Nanobody design against an iron-sulfur cluster assembly protein

The target, an iron-sulfur cluster assembly protein from Chloroflexota: MTESTPEPEIRQVLAQVRHPEIANTLVDLGMLKDVVVEGNKVGITLLVPFVGIPIQVRDYIIDSLHQALTKVDASLEVEINIAEMSQDEIAKFIKMAQEGWLG

The starting nanobody, numbered sequentially along its chain: EVQLVESGGGLVQPGGSLRLSCAASGRTFDSSTMGWFRQAPGKGRELVASISNFIGSTYYPDSVEGRFTISRDNAKRMVYLQMNSLRAEDTAVYYCAAREYRGGGTQYYYWGQGTQVTVSS

Predicted structure:
Amino acid sequence: MTESTPEPEIRQVLAQVRHPEIANTLVDLGMLKDVVVEGNKVGITLLVPFVGIPIQVRDYIIDSLHQALTKVDASLEVEINIAEMSQDEIAKFIKMAQEGWLG
Amino acid sequence: EVQLVESGGGLVQPGGSLRLSCAASGRTFDSSTMGWFRQAPGKGRELVASISNFIGSTYYPDSVEGRFTISRDNAKRMVYLQMNSLRAEDTAVYYCAAREYRGGGTQYYYWGQGTQVTVSS
């Protein structure tokens, strides 16, 4: 039985995960909320804009989060919940997405 | 279950215009990015326009910037390419394409059969 990975290490790994089509991290885009680390359990809320994130991109992002955490500690139990951005969060996301879109 | 069908190609004189249409079905329209490519005889496929399906961003290489415009109509599941000020070097088969997101990367995996555009005096 390994000890739990320290919470700051988990948060640092999550902060490095990037969007597949935008030159920004998920944190910069406001897409990660309510990160909860309790022992070996990691809960994450993935915020998506109401009208625009394609299912394929959402699934790719979820996969990226799982892979990033697995590389740090394969014993982590990860739960990712999807929620919609608020109006203000959408505005910030769209501005950054348009400026950083990789074409 | 995955279909991209181009239409609107034809023969046009230099300086003329054409509007290409791409009907998308299934997963191909649900992708984040759609694009138009062209392939001249003996050359590789070249991206000439791309459009995000939700953030409104578009991209054009220098060779067509200012002359070509990509757009989409989500209700009709259509993507369009308006081509203006056409030149002989724009002669090619034009393909509609959809981006796919697979482990380790993103690429254009879905392609239509193509529509011929010929610019000739």
């Amino acid at each position: 039985m390994t000890e739990s990975t320290p919470e700051p290490e988990i948060r640092q790994v999550l902060a490095q995960v990037r969007h597949p089509e935008i030159a920004n991290t998920l944190v910069d885009l406001g897409m990660l909320k309510d990160v909860v680390v309790e022992g070996n359990k990691v809960g994450i809320t993935l915020l998506v804009p109401f009208v625009g994130i394609p299912i394929q991109v959402r699934d790719y992002i979820i996969d990226s989060l799982h892979q990033a955490l697995t590389k740090v500690d394969a014993s982590l139990e990860v739960e990712i919940n999807i929620a919609e951005m608020s109006q203000d969060e959408i505005a910030k996301f769209i501005k950054m997405a348009q400026e950083g879109w990789l074409g | 279950e995955v279909q991209l069908v181009e239409s609107g190609g034809g023969l046009v004189q230099p300086g003329g215009s054409l509007r290409l249409s791409c009907a998308a079905s299934g997963r191909t329209f649900d992708s984040s990015t759609m694009g138009w490519f062209r392939q001249a005889p003996g050359k590789g496929r070249e991206l000439v326009a791309s459009i995000s399906n939700f953030i409104g961003s578009t991209y054009y290489p220098d060779s067509v910037e200012g002359r070509f415009t990509i757009s989409r109509d989500n209700a009709k599941r259509m993507v369009y390419l308006q081509m203006n000020s056409l030149r002989a070097e724009d002669t090619a088969v034009y393909y509609c394409a959809a981006r796919e997101y697979r482990g380790g990367g993103t690429q254009y995996y879905y392609w239509g059969q193509g529509t011929q555009v010929t610019v000739s005096s």

All structures and binding outcomes here are computed, and none is measured.

1. Q: The binder's CDR3 residue Arg99 forms a salt bridge with target Glu21 and hydrogen-bonds to the target's Gly103 backbone. Binder Tyr101 bonds to Glu21 and lies against target Gln56, Val57 and Tyr60, while binder Gly105 grazes Tyr60. What do R99A, Y101T and G105D do together? A: Predicted binding is weaker, with no reliable placement on the target. Removing a charge partner and a broad aromatic surface is a plausible cause, though the mutations cannot be judged separately.

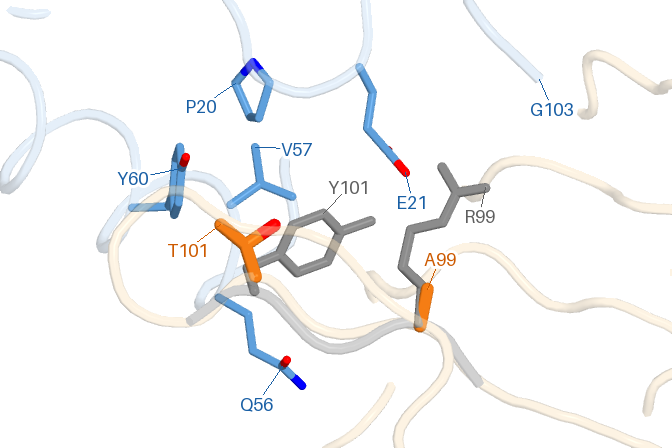
Y101T and R99A, overlaid on the earlier pose near target Glu21, Gln56, Val57, Tyr60 and Gly103, with old side chains gray, new ones orange and target residues blue. Here and below, any dashes link polar atoms that lie close in one sampled model; the text follows the consensus of the predictions, so the two can differ.

2. Q: In the binder's CDR2, Ile51 only brushes target Trp101. What happens with I51L? A: Predicted binding weakens, and the model cannot settle on a bound arrangement. Leucine is just as hydrophobic but branches differently, and so faint a contact does not explain the result.

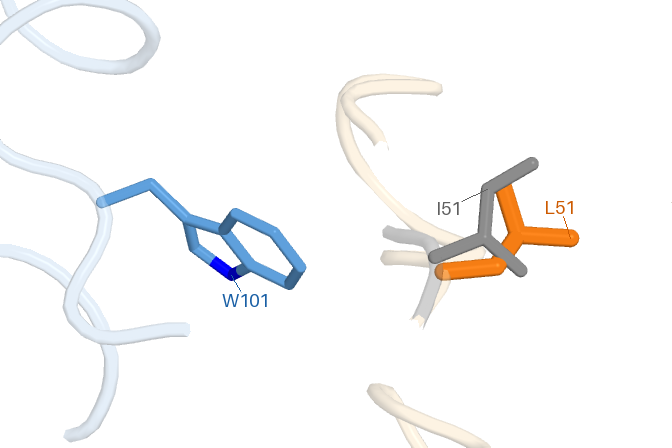
I51L beside target Trp101.

3. Q: Binder Thr58, also in CDR2, sits at the fringe of target Trp101. How does T58N fare? A: It gives weaker predicted binding and an uncertain complex. Threonine suits extended strands better than asparagine does, so the cost may lie within the nanobody.

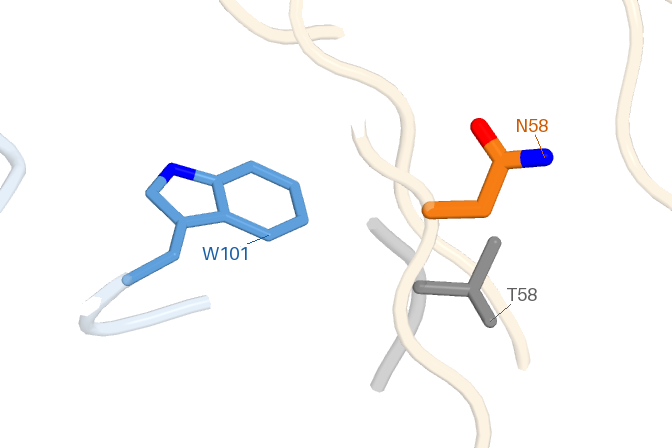
T58N beside target Trp101.

4. Q: Binder Thr106 in CDR3 makes glancing contact with target Pro20. What comes of T106R? A: Predicted binding is about the same, so the starting design remains the running best. The longer arginine rests against target Pro20 and Leu102. Binder Glu100 gains contact with target Gln56, and the binder's Gly104 backbone bonds to target Tyr60, but binder Ser50 loses its bond to target Gly103. These changes may cancel out.

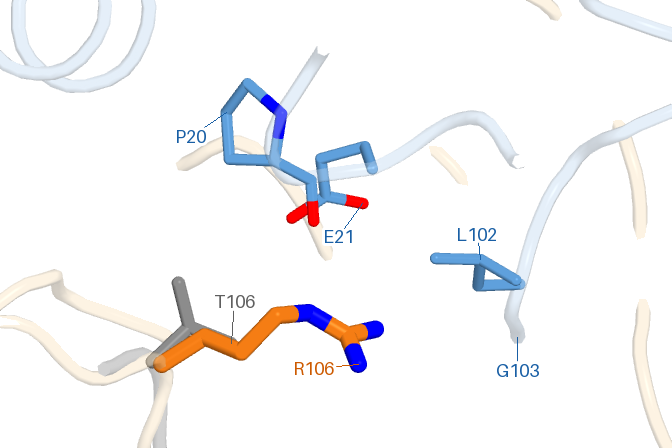
T106R with target Pro20, Glu21, Leu102 and Gly103.

5. Q: Binder Ser57 in CDR2 lies against target Trp101. What does S57R do? A: The prediction is for weaker binding, without a dependable pose. Arginine's broad guanidinium group may be hard to accommodate here, but no contacts are available to confirm that.

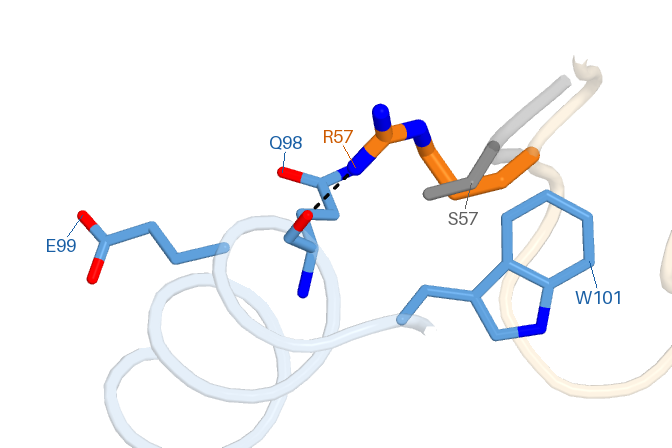
S57R with target Gln98, Glu99 and Trp101.

6. Q: Binder Ser52 touches target Trp101, binder Tyr101 bonds to target Glu21 while covering the Gln56 to Tyr60 patch, and binder Arg102 skims target Tyr60. What follows from S52D, Y101F and R102K? A: Predicted binding is weaker, and the binder's position becomes unclear. Phenylalanine lacks tyrosine's hydroxyl, and aspartate brings negative charge toward an aromatic ring and the acidic Glu21. Either could contribute, as could the lysine.

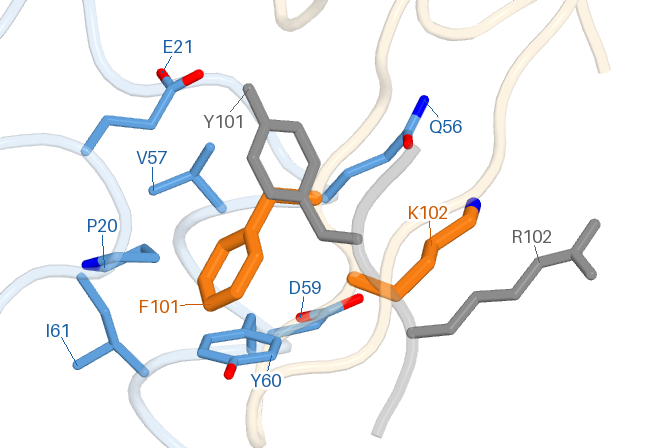
Y101F and R102K, overlaid on the earlier pose near target Glu21, Gln56, Val57 and Tyr60.

7. Q: Binder Asp30 in CDR1 lightly touches target Pro54 and Gln56. What is the effect of D30E? A: Binding is predicted to be weaker, with no trustworthy pose. The charge is unchanged and the side chain only one carbon longer, so the contacts offer no clear reason.

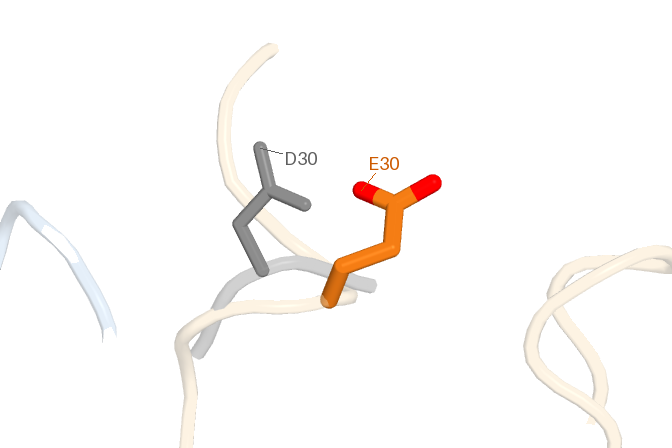
D30E, with no target residue close enough to be drawn.

8. Q: Binder Phe54 in CDR2 nestles against target Pro49, Ile53, Pro54 and Phe93. Binder Gly56 has no lasting contact, and binder Thr106 grazes target Pro20. What about F54Y, G56P and T106R together? A: Predicted binding is stronger, and this becomes the running best. Tyr54 hydrogen-bonds to target His19 and Glu21 and lies against Ile53, Pro54 and Val57. Binder Pro56 meets the target helix at Ile94 and Gln98, bonding to Gln98 through its backbone. Arg106 bonds to the target's Pro20 backbone, and binder Ile55 reaches target Ile22, though Ser50 loses its Gly103 bond. Since T106R alone changes little, the gain probably involves the new hydroxyl, a loop stiffened by proline, or both.

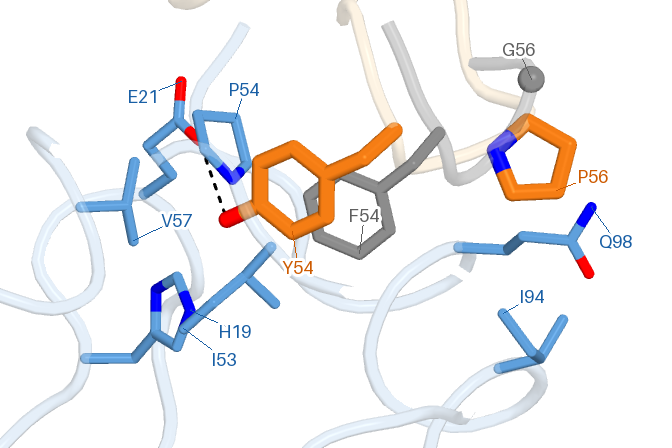
F54Y and G56P with target His19, Glu21, Ile53, Pro54, Val57, Ile94 and Gln98.

9. Q: Binder Tyr59 in CDR2 rests on target Gly103. How does Y59L compare? A: Stronger predicted binding makes it the running best. Leucine keeps the Gly103 contact, and binder Arg106 now leans on target Glu21, while binder Arg99 loses its salt bridge. A smaller nonpolar group may fit the target's tail more easily, though the contacts do not clearly explain the gain.

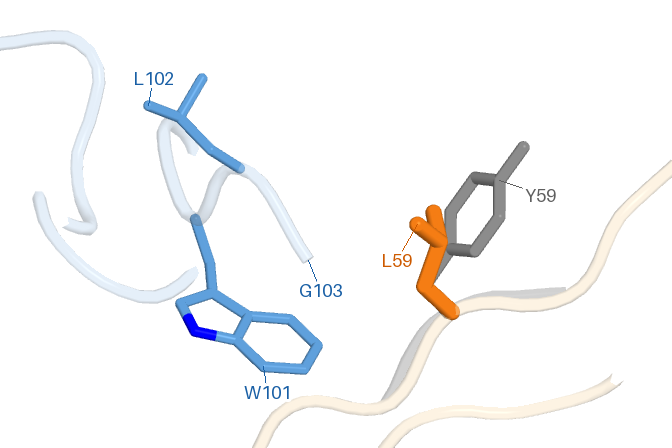
Y59L with target Trp101, Leu102 and Gly103.

10. Q: Binder Ser31 in CDR1 has no persistent contact with the target. What does S31G bring? A: Predicted binding is weaker. The glycine just reaches target Pro54. Binder Ser32 loses its bond to target Glu21, and binder Tyr54 no longer rests against that residue. Gains include the Arg99 salt bridge, a Tyr54 bond to target His19 and Arg106 contact with target Leu102. Glycine may loosen the loop that positions Ser32.

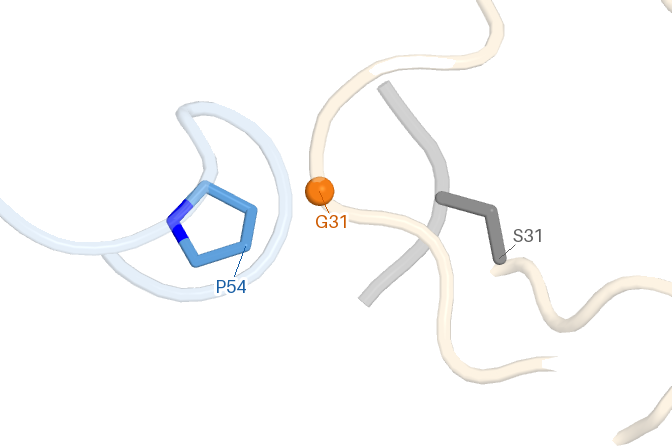
S31G near target Pro54, with the earlier binder overlaid on the new pose.

11. Q: Binder Ser57 still lies against target Trp101. How does S57D turn out? A: It weakens predicted binding. Aspartate keeps the Trp101 contact, and the same gains appear at binder Arg99, Tyr54 and Arg106 as in trial 10, so the contacts do not account for the decline. A short carboxylate may be poorly hydrated beside the ring.

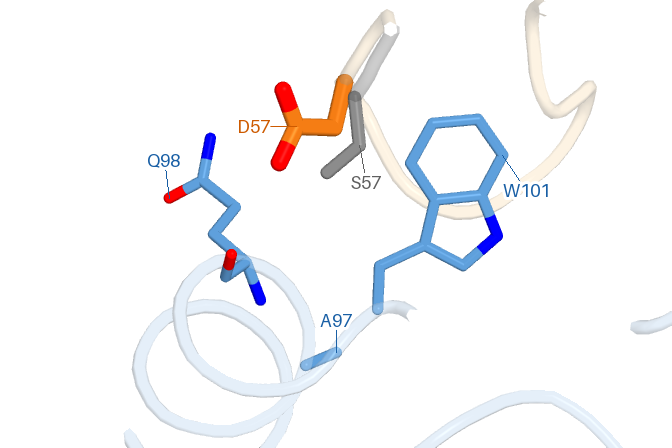
S57D with target Ala97, Gln98 and Trp101.

12. Q: At that same serine beside target Trp101, what does S57K do? A: Predicted binding is stronger, and the lysine joins the running best. It lies along target Gln98 and Trp101 and hydrogen-bonds to the Gln98 backbone, while binder Leu59 leaves target Gly103. A slender chain with a donor at its tip seems to suit this spot. Positive charge alone may not suffice, since arginine weakens predicted binding in the starting design.

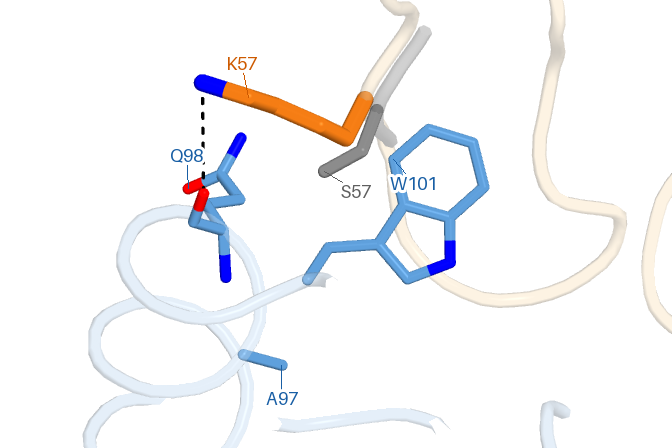
S57K with target Ala97, Gln98 and Trp101.

13. Q: Binder Arg27 and Ser31 in CDR1 make no regular contact, and binder Ile51 brushes target Trp101. What results from R27K, S31G and I51L? A: Predicted binding is far weaker. Lys27 stays clear of the target, Gly31 grazes target Pro54, and Leu51 remains marginal. As with S31G alone, binder Ser32 and Tyr54 loosen their hold on target Glu21, and here binder Pro56 also slips off target Gln98. Binder Thr33 and Arg99 engage Glu21, and Tyr54 bonds to target His19, apparently without compensating. The glycine is a suspect, but may not explain the whole drop.

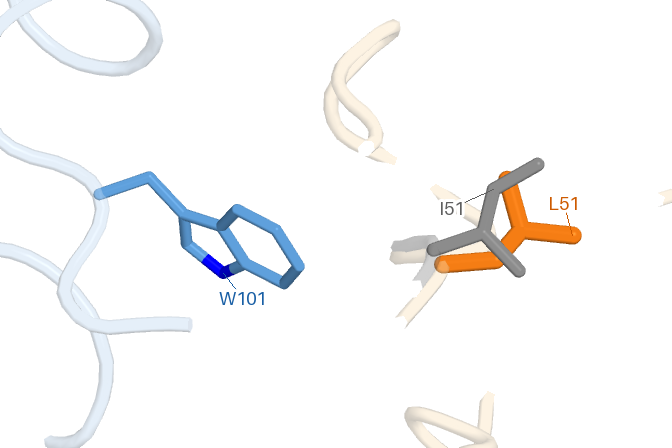
I51L beside target Trp101.

14. Q: Binder Arg27 is out of contact, Ser52 touches target Trp101, and the binder's Gly104 backbone bonds to target Tyr60. What do R27K, S52N and G104Y produce? A: The result is much weaker predicted binding. Lys27 remains out of contact. Asn52 keeps Trp101 and bonds to target Glu21, as does binder Thr33, but Tyr104 finds no stable partner and binder Arg106 stops leaning on Glu21. CDR3 may need glycine's backbone freedom, though this trial cannot isolate that.

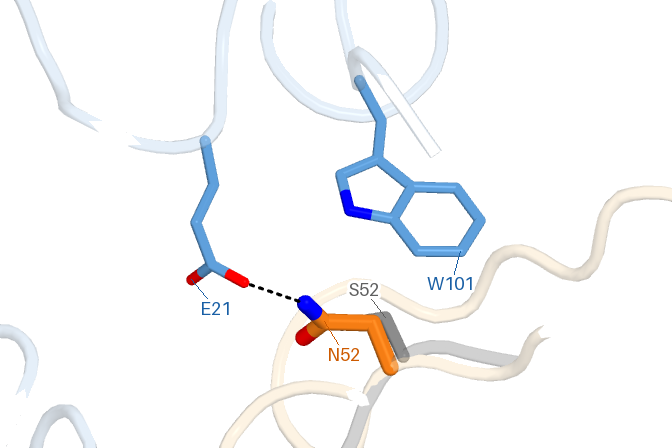
S52N with target Glu21 and Trp101.

15. Q: Binder Ser32 bonds to target Glu21 and touches target Pro54, and binder Thr33 meets target Trp101. Binder Tyr54 bonds to Glu21 and covers target Ile53, Pro54 and Val57. What happens with S32R, T33N and Y54N? A: Predicted binding is far weaker, and no convincing complex emerges. Losing the aromatic ring while crowding arginine into a serine's space probably disrupts the middle of the interface.

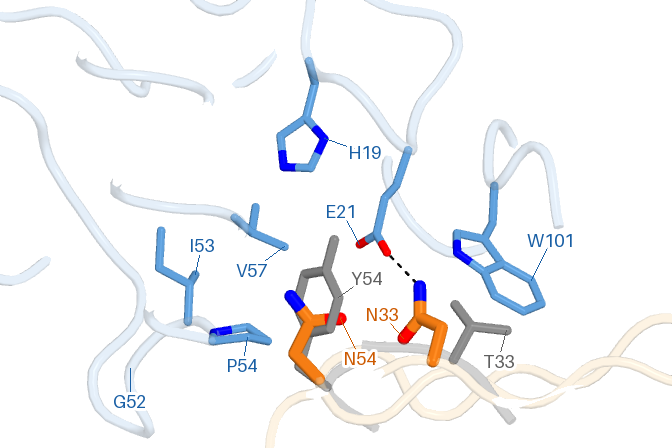
Y54N and T33N with target Glu21, Ile53, Pro54, Val57 and Trp101.

16. Q: Binder Ile51 skims target Trp101, and binder Pro56 rests on target Ile94 and Gln98. Binder Arg106 bonds to the target's Pro20 backbone and forms a salt bridge with Glu21. How do I51R, P56N and R106A fare? A: Binding is predicted to be much weaker. The binder shifts, and Arg51 hardly reaches Trp101. Asn56 keeps the backbone bond to Gln98 but loses proline's nonpolar contacts, while Ala106 only grazes Pro20 and Glu21. Binder Ser32 and Tyr54 also lose contacts with Glu21. Stripping support from separate parts of the site probably lets the binder slide.

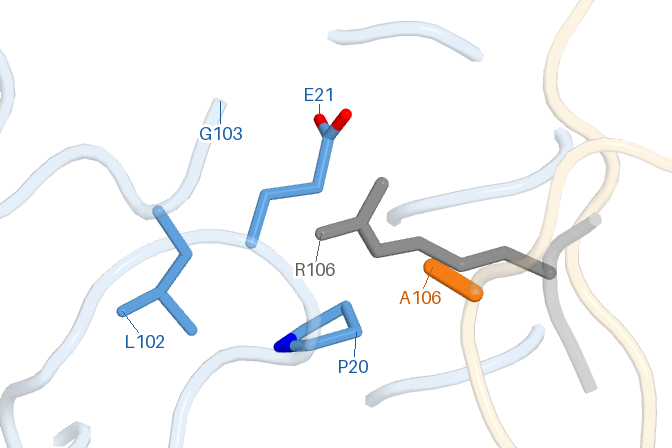
R106A with target Pro20, Glu21, Leu102 and Gly103.

17. Q: Binder Ser50 lightly touches target Trp101 and Gly103, Ile51 brushes Trp101, and Glu100 in CDR3 bonds to target Gln56. What comes of S50A, I51L and E100D? A: Predicted binding is stronger, giving a new running best. Ala50 settles against Trp101, Leu51 stays peripheral, and Asp100 keeps the Gln56 bond. Binder Arg99 regains its salt bridge with target Glu21, while Tyr54 leaves target Val57. Since I51L alone is unfavorable in the starting design, the methyl group of Ala50 or the shorter acid seems a likelier contributor, but neither is tested separately.

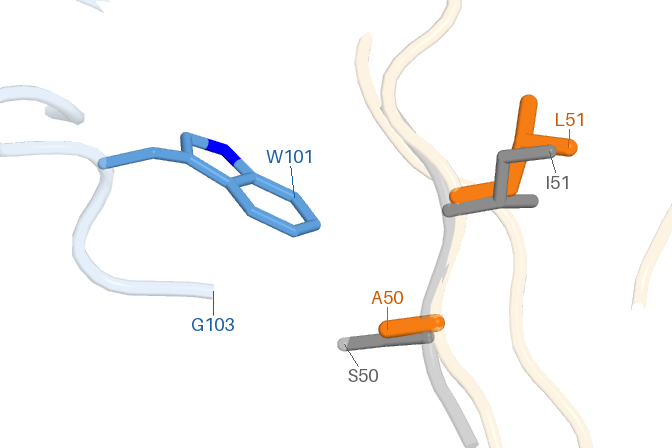
S50A and I51L with target Trp101 and Gly103.

The best design overall comes from trial 17 and carries S50A, I51L, F54Y, G56P, S57K, Y59L, E100D and T106R. Its predicted binding is far stronger than the start's, with moderate confidence in the modelled interface.

Its sequence: EVQLVESGGGLVQPGGSLRLSCAASGRTFDSSTMGWFRQAPGKGRELVAALSNYIPKTLYPDSVEGRFTISRDNAKRMVYLQMNSLRAEDTAVYYCAARDYRGGGRQYYYWGQGTQVTVSS

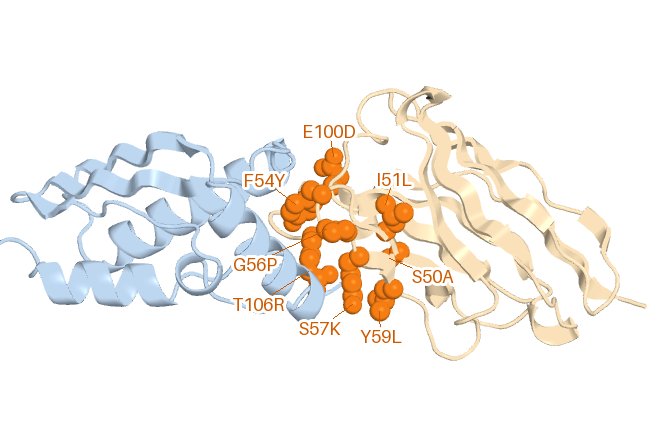
The whole final complex, with the target pale blue, the binder pale orange and side chains that differ from the start shown as orange spheres.

The predictions favor surrounding target Glu21 with hydrogen-bond donors and positive charge, supplied by binder Ser32, Tyr54, Arg99 and Tyr101, with Arg106 alongside holding the target's Pro20 and Gly103 backbones. The tyrosines also provide aromatic surface, Tyr54 over target Ile53 and Pro54, and Tyr101 over target Gln56, Val57 and Tyr60. Binder Asp100 and the Gly104 backbone add hydrogen bonds to that helix.

Around target Trp101, the predictions favor small or aliphatic side chains at binder positions 33, 50, 52, 55 and 59. Beside the target's Ile94 to Gln98 helix, they favor proline at binder position 56 and a slender lysine at 57.

They disfavor aspartate at 57 and glycine at 31, as well as arginine at 57, glutamate at 30 and asparagine at 58 in the starting design. Combinations that remove the binder's Tyr54, Tyr101, Arg99 or Arg106, or replace its Pro56 or Gly104, also weaken predicted binding, although the share of each mutation remains uncertain.